# An antibody Fv against ubiquinol-cytochrome C chaperone

The target is ubiquinol-cytochrome C chaperone from Hyphomicrobiales.

Target sequence: MIFNFFRRGRNDPAVTAVYVAIVAQARQPHFYARLGVPDTLEGRFDMMVLHAVLLFHRFSGEGAAARDFGQKVFDTFFLDMDRSLRELGASDEGMKKKITRMAEVFYGCADAYASALDAGDDAALALALDRNVFMNAPDGAQTESRSLADYTRAASGALAAQDPAAIVAGTLTWIDPAPFGPRSGGTTGANASPERVE

Starting Fv, numbered sequentially along each chain: VH: EVQLVESGGGLVQPGGSLRLSCAASGFNLRFRLMTWVRQAPGKGLEWVSYIYMPSDSTYYADSVKGRFTISRDNSKNTLYLQMNSLRAEDTAVYYCARMFFVLDHSYMDVWGQGTLVTVSS VL: DIQMTQSPSSLSASVGDRVTITCQASQDISDYLNWYQQKPGKAPKLLIYDATSLQTGVPSRFSGSGSGTDFTFTISSLQPEDIATYYCQQSYKYPSTFGQGTKVEIK

A model of the two together, with the target as the first chain:
């Protein structure tokens, strides 16, 4: 293996604790019940990617130790995906393609979300979330993309306020998604217009 | 569209120094494993260096270790190779490449067009 | 270091021929083997990753097989645009190493 230090970090209790916190936050019912994230394996994967990217983005300006910790969380995420797919009966051949596709989605989301966050471009962030989380969602997903973008911006800000040494020690807190939308549910449908992304 | 563009190659005397640049567009370097590969005239491909951007880990071929330094500037989305104490055997086309990496598997999925370095007295 | 030995060093074949290139690793590398195409004057291009998996956008006439130490790359029906040098590369162990290349030409 080219990078043996990845294997040394996979049993780290702090890495596991942060990964568990990501999974727990990505499964908050508000995202699915109120914001219209599809309650499917794909939608749940997309929400885990969102929160993992927020952690990567948080650490991209930090020293090597924090960035290495972020890498260990990434490795744990994909090991967990590999185990889950094998438990569903995926073949070894089909596994390579599925894991490769999932990693392509992760890298694409990391580029899009981090770029929008760095630029302070809320419209770009909402568009990126619409494409990556709501592509196959029912009608009306446009307004929920803005609510999810507001959440994502706030969650990014809250991570920025946390001590990176505490996160590397396994202490990560997430904000409550409940205050963020739905806009569609919070506004009347009387004047709702069809909105097109693109 | 994902693209890598190398620059900074040229003619240099033995013992000299040169810095190569690799400008990336269409993706963010800071989340990727990046590599330099060289090809001497009429010869095969030889790996030179890796940098794993997320952890900032660097690796070098024995033939260049201590003489070459891989680095990056995330604000310019640019990878660098600082080459010191150059020798005639360092004469090659130098390619930068992006590596796809997940679960111990890796491959070079995007390549630049290369830049020629000639070391001659 | 893991040595990668390709055979043959060069070959000539007619359009439509089946072309086979072999790559042998000096030790077991599982399926950590990639194949690249380099057309004259161009950068290498990934064709096959992890011994058998076809990269997106690569024509289905290209295929790879094998594991362990012995690997095979096949062009099922050679086309004029397939004139290139082909390289195998192991990604199992630092330092990563390439085969010496196989030059493929049209008769």
């Amino acid at each position: 293996m080219i990078f043996n230090f990845f294997r040394r970090g996979r049993n780290d209790p702090a890495v596991t604790a942060v990964y568990v916190a990501i999974v727990a936050q990505a499964r908050q019912p508000h995202f699915y019940a109120r914001l219209g994230v599809p309650d499917t394996l794909e939608g749940r994967f997309d929400m885990m990617v969102l929160h993992a990217v927020l952690l990567f983005h948080r650490f991209s300006g930090e020293g090597a130790a924090a960035r290495d910790f972020g890498q260990k969380v990434f490795d744990t995420f994909f090991l967990d995906m590999d185990r889950s797919l094998r438990e569903l009966g995926a073949s070894d051949e089909g596994m390579k393609k599925k894991i490769t596709r999932m990693a392509e989605v992760f890298y694409g989301c990391a580029d899009a979300y981090a770029s929008a966050l760095d630029a302070g471009d809320d419209a770009a962030l909402a568009l990126a979330l619409d494409r990556n989380v709501f592509m196959n969602a029912p009608d009306g997903a446009q307004t929920e993309s803005r609510s999810l973008a507001d959440y994502t911006r706030a969650a990014s800000g809250a991570l920025a306020a946390q001590d990176p040494a505490a996160i590397v020690a396994g202490t990560l807190t997430w904000i409550d998604p409940a205050p963020f939308g739905p806009r569609s549910g919070g506004t009347t449908g009387a004047n709702a217009s069809p909105e097109r992304v693109e | 569209e994902v693209q890598l563009v190398e620059s900074g190659g040229g003619l240099v005397q033995p013992g000299g120094s040169l810095r190569l640049s690799c400008a990336a567009s269409g993706f963010n370097l800071r989340f990727r494993l990046m590599t330099w590969v060289r090809q001497a005239p009429g010869k095969g491909l030889e790996w030179v260096s890796y940098i794993y951007m997320p952890s900032d880990s660097t690796y070098y071929a024995d033939s260049v270790k201590g003489r070459f330094t891989i680095s990056r500037d995330n604000s310019k989305n640019t990878l660098y190779l600082q080459m010191n104490s150059l020798r005639a055997e360092d004469t090659a086309v130098y390619y930068c490449a992006r590596m796809f990496f997940v679960l111990d598997h890796s491959y070079m999925d995007v390549w630049g067009q290369g830049t020629l370095v000639t070391v001659s007295s | 270091d893991i040595q990668m030995t390709q055979s043959p060093s060069s070959l000539s074949a007619s359009v439509g021929d089946r072309v086979t290139i072999t790559c042998q690793a000096s030790q077991d590398i599982s399926d950590y083997l990639n194949w690249y195409q380099q057309k004259p004057g161009k950068a290498p291009k990934l064709l096959i990753y992890d011994a058998t998996s076809l990269q997106t956008g690569v024509p289905s006439r290209f295929s790879g097989s094998g594991s362990g130490t012995d690997f095979t790359f096949t062009i099922s029906s050679l086309q004029p645009e397939d004139i290139a040098t082909y390289y195998c590369q192991q990604s199992y162990k630092y330092p990563s190493t390439f085969g010496q290349g196989t030059k493929v030409e049209i008769k």

All structures and binding effects described here are computed, not measured.

## The tip of CDR-H3

Round 1 combines heavy-chain L103G and D104G, and predicted affinity falls sharply. Leu103 originally rests against the target's Phe78, Leu79, Asp82 and Ile99, while Asp104 forms a salt bridge with target Arg7. With the glycines, no reliable bound structure emerges. Lost hydrophobic contact, lost charge pairing and a floppier loop could all contribute.

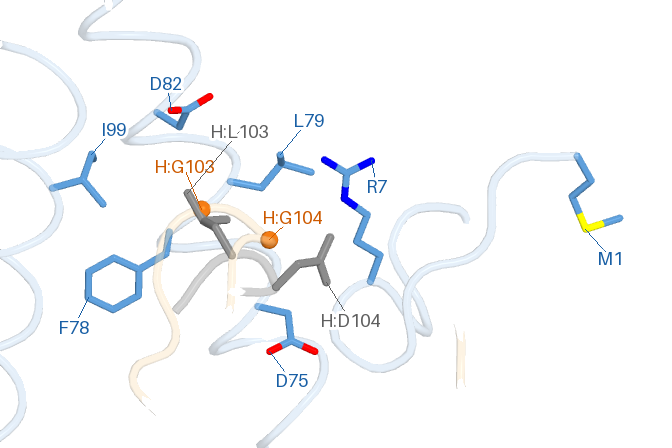
Heavy-chain L103G and D104G near target Arg7, Phe78, Leu79, Asp82 and Ile99, with old side chains gray, new ones orange and target residues blue. Here and below, any dashes link polar atoms that lie close in one sampled model; the text counts only contacts that most of the models share.

## CDR-H2 and the target helices

Heavy-chain P54L, in round 2, is predicted to boost binding. Leucine keeps proline's backbone hydrogen bond to target Arg67 and also reaches target Phe56, Gln71 and Phe74. Heavy-chain Met53 and Phe101 gain contact with that same Phe74, though heavy-chain Leu103 leaves target Ile99. The longer nonpolar side chain probably fills this aromatic patch better. This design becomes the running best.

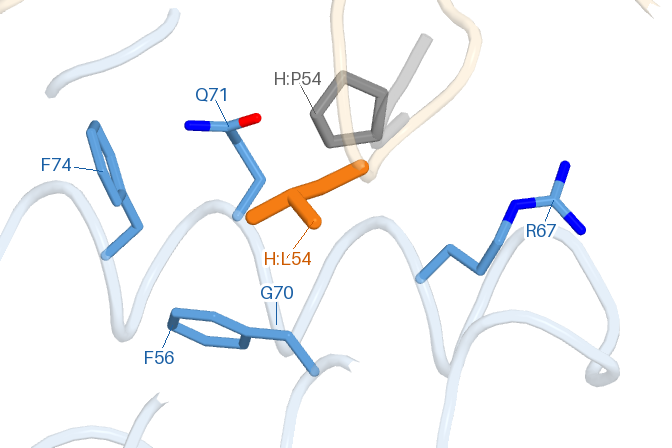
Heavy-chain P54L beside target Phe56, Arg67, Gln71 and Phe74.

Round 3 pairs heavy-chain L54N with light-chain S91F, and predicted binding is reduced. Asn54 trades all of leucine's contacts for target Ala64, and neighboring Met53 loses target Phe74 and Tyr107. In CDR-L3, Phe91 meets target Phe3, whereas serine only grazed Ile2. A polar amide seems a poor match for the aromatic patch, but the two edits cannot be judged separately. Leu54 stays.

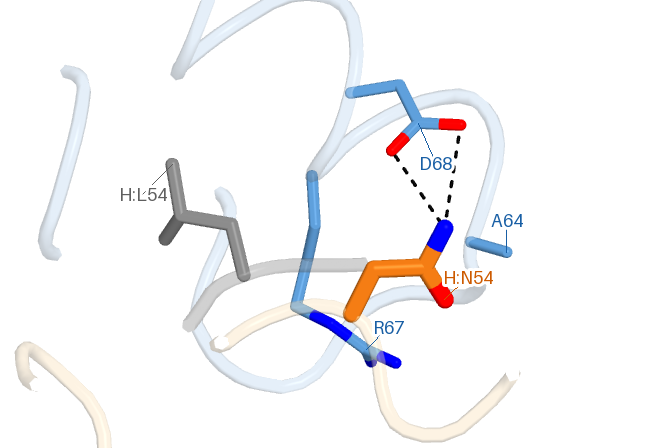
Heavy-chain L54N near target Ala64, Arg67 and Asp68, with the old binder laid onto the new pose.

## Around the target's N-terminus and Lys96

With heavy-chain F101V and light-chain Y94S in round 4, predicted binding is unchanged. In CDR-H3, valine keeps the backbone hydrogen bond to target Tyr107 but loses the ring's contacts with target Phe3 and Phe74. Light-chain position 94 only brushes target Ile2, before and after. The contacts do not explain why the lost aromatic packing is tolerated, and neither edit is kept.

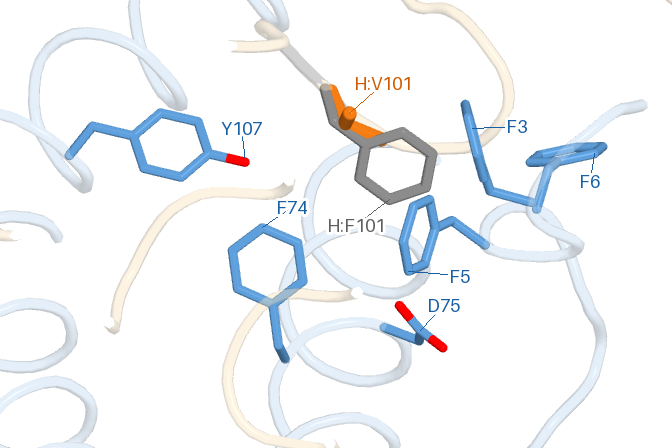
Heavy-chain F101V with target Phe3, Phe74 and Tyr107.

Round 5, light-chain Y92I, leaves predicted affinity about level. In CDR-L3, Tyr92 shares a backbone-to-backbone hydrogen bond with target Met1, while isoleucine has no lasting partner. A bond to a potentially mobile chain end may be worth little. The running best stands.

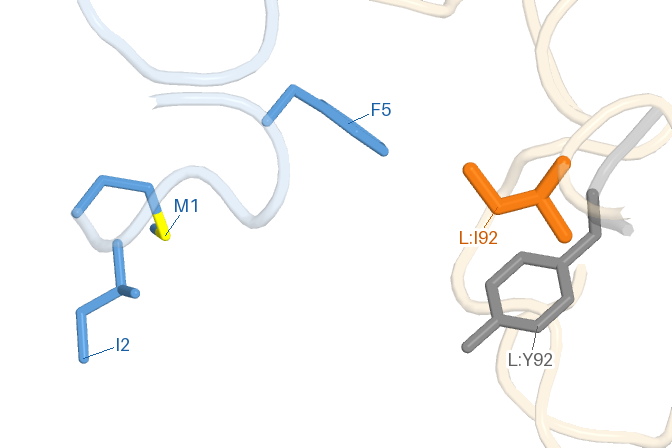
Light-chain Y92I near target Met1, Ile2 and Phe5.

Light-chain D31Q follows in round 6, with no clear change in predicted binding. The CDR-L1 salt bridge to target Lys96 dwindles to a glancing contact. However, heavy-chain His105 now lies against that lysine and light-chain Thr52 hydrogen-bonds to it, which may compensate. Asp31 is retained.

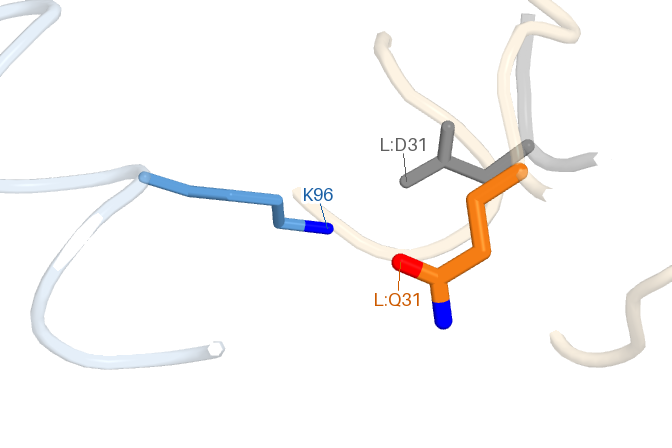
Light-chain D31Q beside target Lys96.

In round 7, light-chain Y92M performs like the running best in silico. The backbone bond to target Met1 disappears again, and methionine merely skims Met1 and Ile2. As with isoleucine, this suggests that the bond is dispensable. The edit is not carried forward.

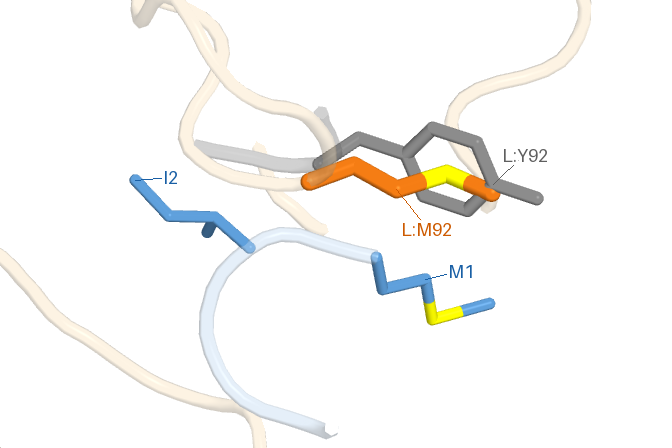
Light-chain Y92M near target Met1 and Ile2.

## Across the heavy-chain loops

Round 8 makes heavy-chain N28L in CDR-H1, and predicted affinity rises. Both residues lie against target Asp111 and hydrogen-bond to it through the backbone. Farther away, heavy-chain Leu103 regains target Ile99. The local contacts do not explain the gain, although leucine may be easier to bury against the helix than a polar amide. Leu28 joins the running best.

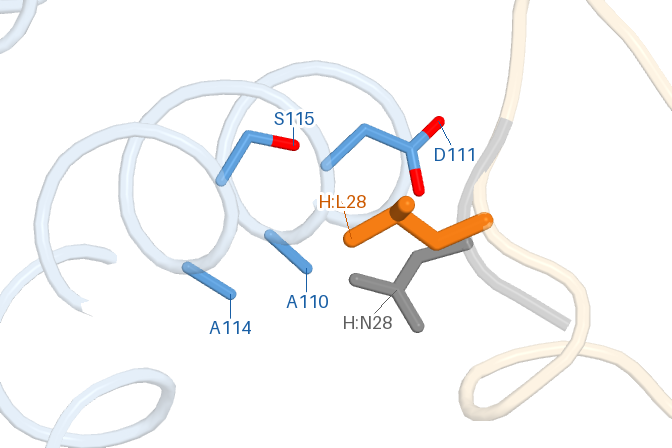
Heavy-chain N28L beside target Ala110, Asp111, Ala114 and Ser115.

Heavy-chain L54P restores the original proline in round 9 and is predicted to diminish binding. Contact with target Phe56 and the backbone bond to Arg67 survive, but Gln71 is lost, and heavy-chain Met53 parts from target Phe74 and Tyr107. Met53 lost the same partners in the Asn54 design, so leucine probably helps seat its neighbor as well as itself. Leu54 remains.

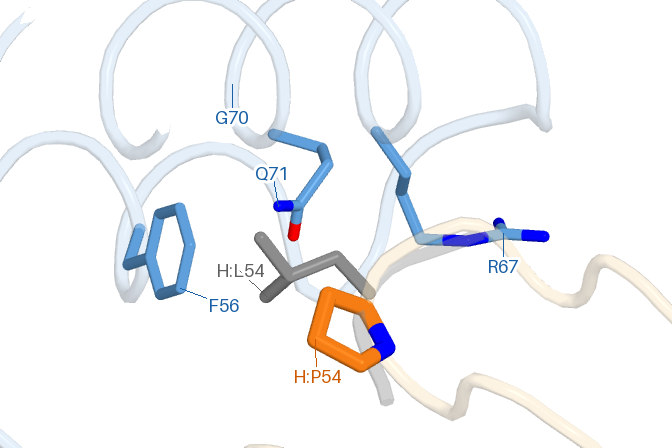
Heavy-chain L54P with target Phe56, Arg67 and Gln71.

For round 10, heavy-chain D104M, predicted affinity decreases. In the running best, Asp104 sits against target Met1 and Phe6, and its initial salt bridge is no longer seen. Methionine keeps only Met1. The CDR-H3 tip may prefer a short or acidic side chain here, though the contacts do not settle why. Aspartate stays.

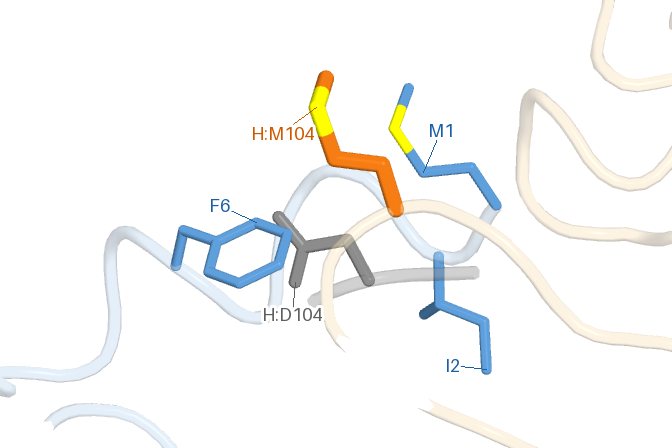
Heavy-chain D104M near target Met1, Ile2 and Phe6.

## Light-chain loops, CDR-H1 and CDR-H2

Light-chain Y32G leaves predicted binding essentially unchanged in round 11. This CDR-L1 tyrosine only grazes target Met1, and glycine makes no persistent contact. Elsewhere, heavy-chain Leu54 loses its bond to target Arg67 and Asp104 leaves target Phe6, while heavy-chain His105 gains target Lys96. The ring appears to contribute little, and the running best is unaltered.

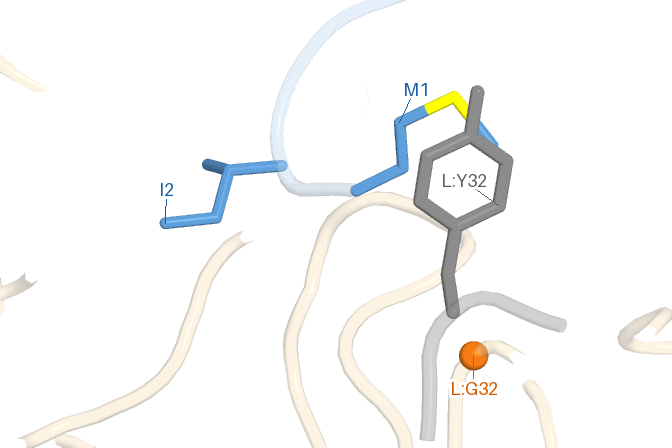
Light-chain Y32G near target Met1 and Ile2.

Round 12 combines heavy-chain R30N with light-chain Y94K, and the pair underperforms in silico. In CDR-H1, Arg30 forms a salt bridge with target Asp118, whereas the shorter, neutral asparagine just brushes target Ser60. Light-chain position 94 has no stable partner either way, and heavy-chain Leu103 slips off target Ile99. The broken salt bridge is the likeliest cause, although R30N is not tested alone. Both edits are dropped.

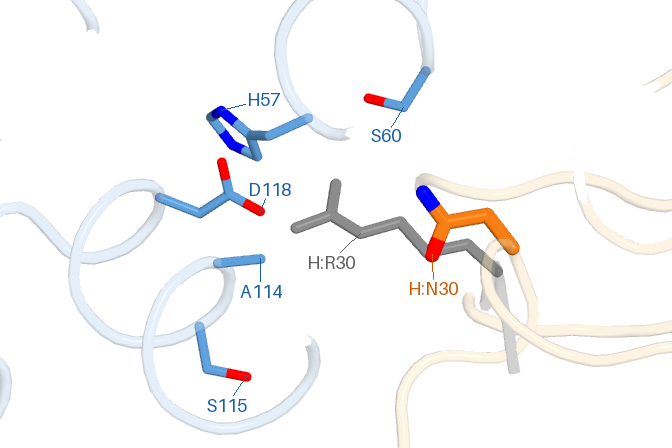
Heavy-chain R30N with target Ser60 and Asp118.

After heavy-chain Y59N in round 13, predicted affinity holds steady. This CDR-H2 tyrosine touched target Phe5 in the starting design, but by now neither it nor asparagine engages the target consistently. That probably explains the tolerance. The edit is set aside.

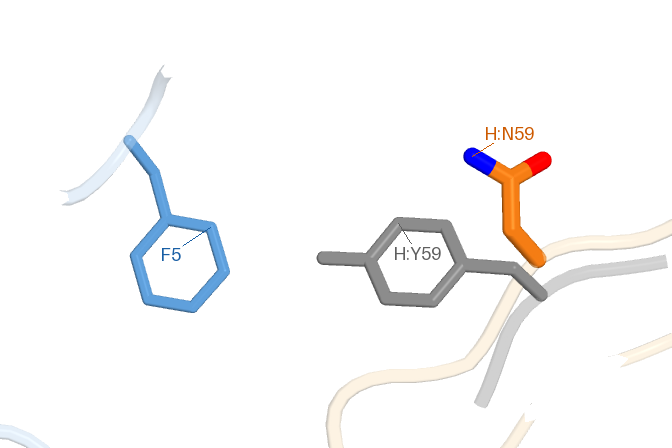
Heavy-chain Y59N near target Phe5.

## CDR-H3 and CDR-H2

Round 14 introduces heavy-chain V102P, and predicted binding is about the same. Valine nestles among target Phe78, Ile99 and Ala103, while proline reaches only Ile99. In CDR-H2, Leu54 loses its backbone bond to target Arg67, but it and Ser55 form backbone bonds to target Gln71. That rearrangement may offset the thinner packing. Val102 is kept.

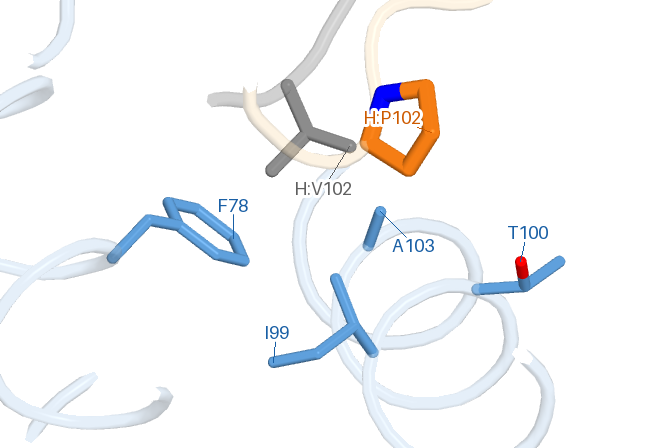
Heavy-chain V102P among target Phe78, Ile99 and Ala103.

Heavy-chain S57E and Y107R come together in round 15, and predicted binding is improved. In CDR-H3, Arg107 hydrogen-bonds to target Thr100, which the tyrosine hardly reached, and light-chain Tyr49 bonds to that threonine too. In CDR-H2, Ser57 only skimmed target Asp68, and glutamate now places a like charge near it, which would normally be unfavorable. Heavy-chain Leu54 also shifts from target Gln71 toward Arg67. The bonds to Thr100 are the more plausible source of the gain, but neither edit is isolated. Both enter the running best.

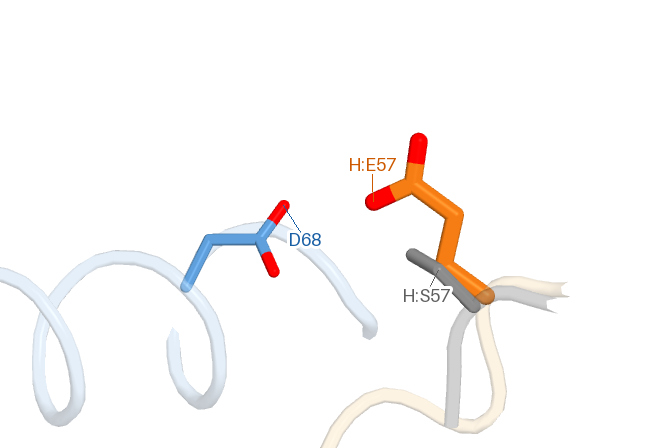
Heavy-chain S57E beside target Asp68.

In round 16, heavy-chain F101V is made alone, and predicted affinity falls. The backbone bond to target Tyr107 persists, but valine cannot replace the ring's contact with target Phe74. The same edit was tolerated in round 4, alongside light-chain Y94S and in an earlier design, so the value of this ring appears to depend on context. Phe101 stays.

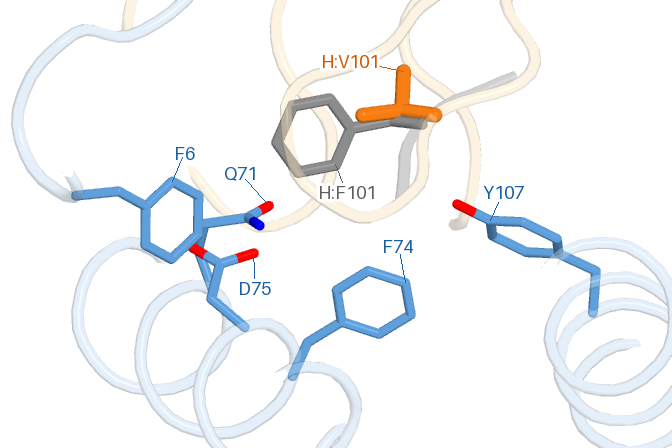
Heavy-chain F101V with target Phe74 and Tyr107.

## The complete interface

The best design overall comes from round 15 and carries heavy-chain N28L, P54L, S57E and Y107R. Its predicted binding is far better than that of the starting design, and its interface is modelled with confidence.

Final Fv: VH: EVQLVESGGGLVQPGGSLRLSCAASGFLLRFRLMTWVRQAPGKGLEWVSYIYMLSDETYYADSVKGRFTISRDNSKNTLYLQMNSLRAEDTAVYYCARMFFVLDHSRMDVWGQGTLVTVSS VL: DIQMTQSPSSLSASVGDRVTITCQASQDISDYLNWYQQKPGKAPKLLIYDATSLQTGVPSRFSGSGSGTDFTFTISSLQPEDIATYYCQQSYKYPSTFGQGTKVEIK

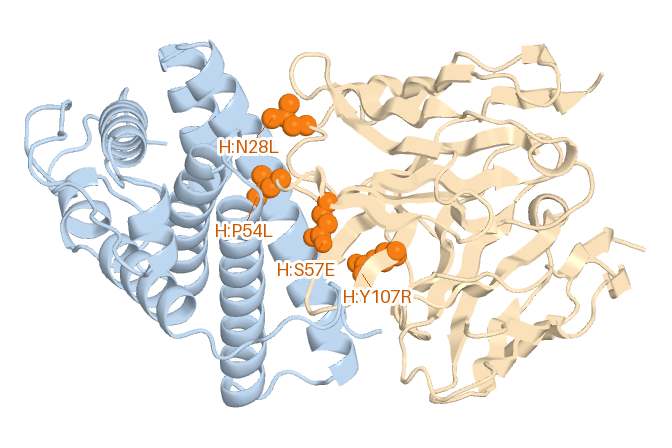
The whole final complex, with the target pale blue, the binder pale orange and side chains that differ from the start as orange spheres.

## What this target wants from a binder

The predictions favor a largely nonpolar heavy-chain surface laid across the target's helices. In CDR-H2, Leu54 beats proline, and with Met53 it covers the area around target Phe56. In CDR-H3, Phe100 lies against target Ala103 and Tyr107, Phe101 meets Phe74, and Val102 and Leu103 cover Phe78 and Ile99. Position 102 tolerates proline, while position 101 is safer left aromatic. In CDR-H1, leucine is preferred to asparagine at position 28.

Around this core, the favored design has complementary polar groups. Heavy-chain Arg30, Arg32 and Asp56 pair with target Asp118, Asp111 and Arg67, respectively, and heavy-chain Arg107 bonds to target Thr100. Glu57 accompanies that arginine without evidence of a benefit of its own. The single edits at light-chain positions 31, 32 and 92 and heavy-chain position 59 make little predicted difference.

The predictions argue most strongly against glycines at heavy-chain positions 103 and 104 together, and also against methionine at 104 and proline at 54. On weaker evidence from paired edits, they disfavor asparagine at heavy-chain position 54 or 30.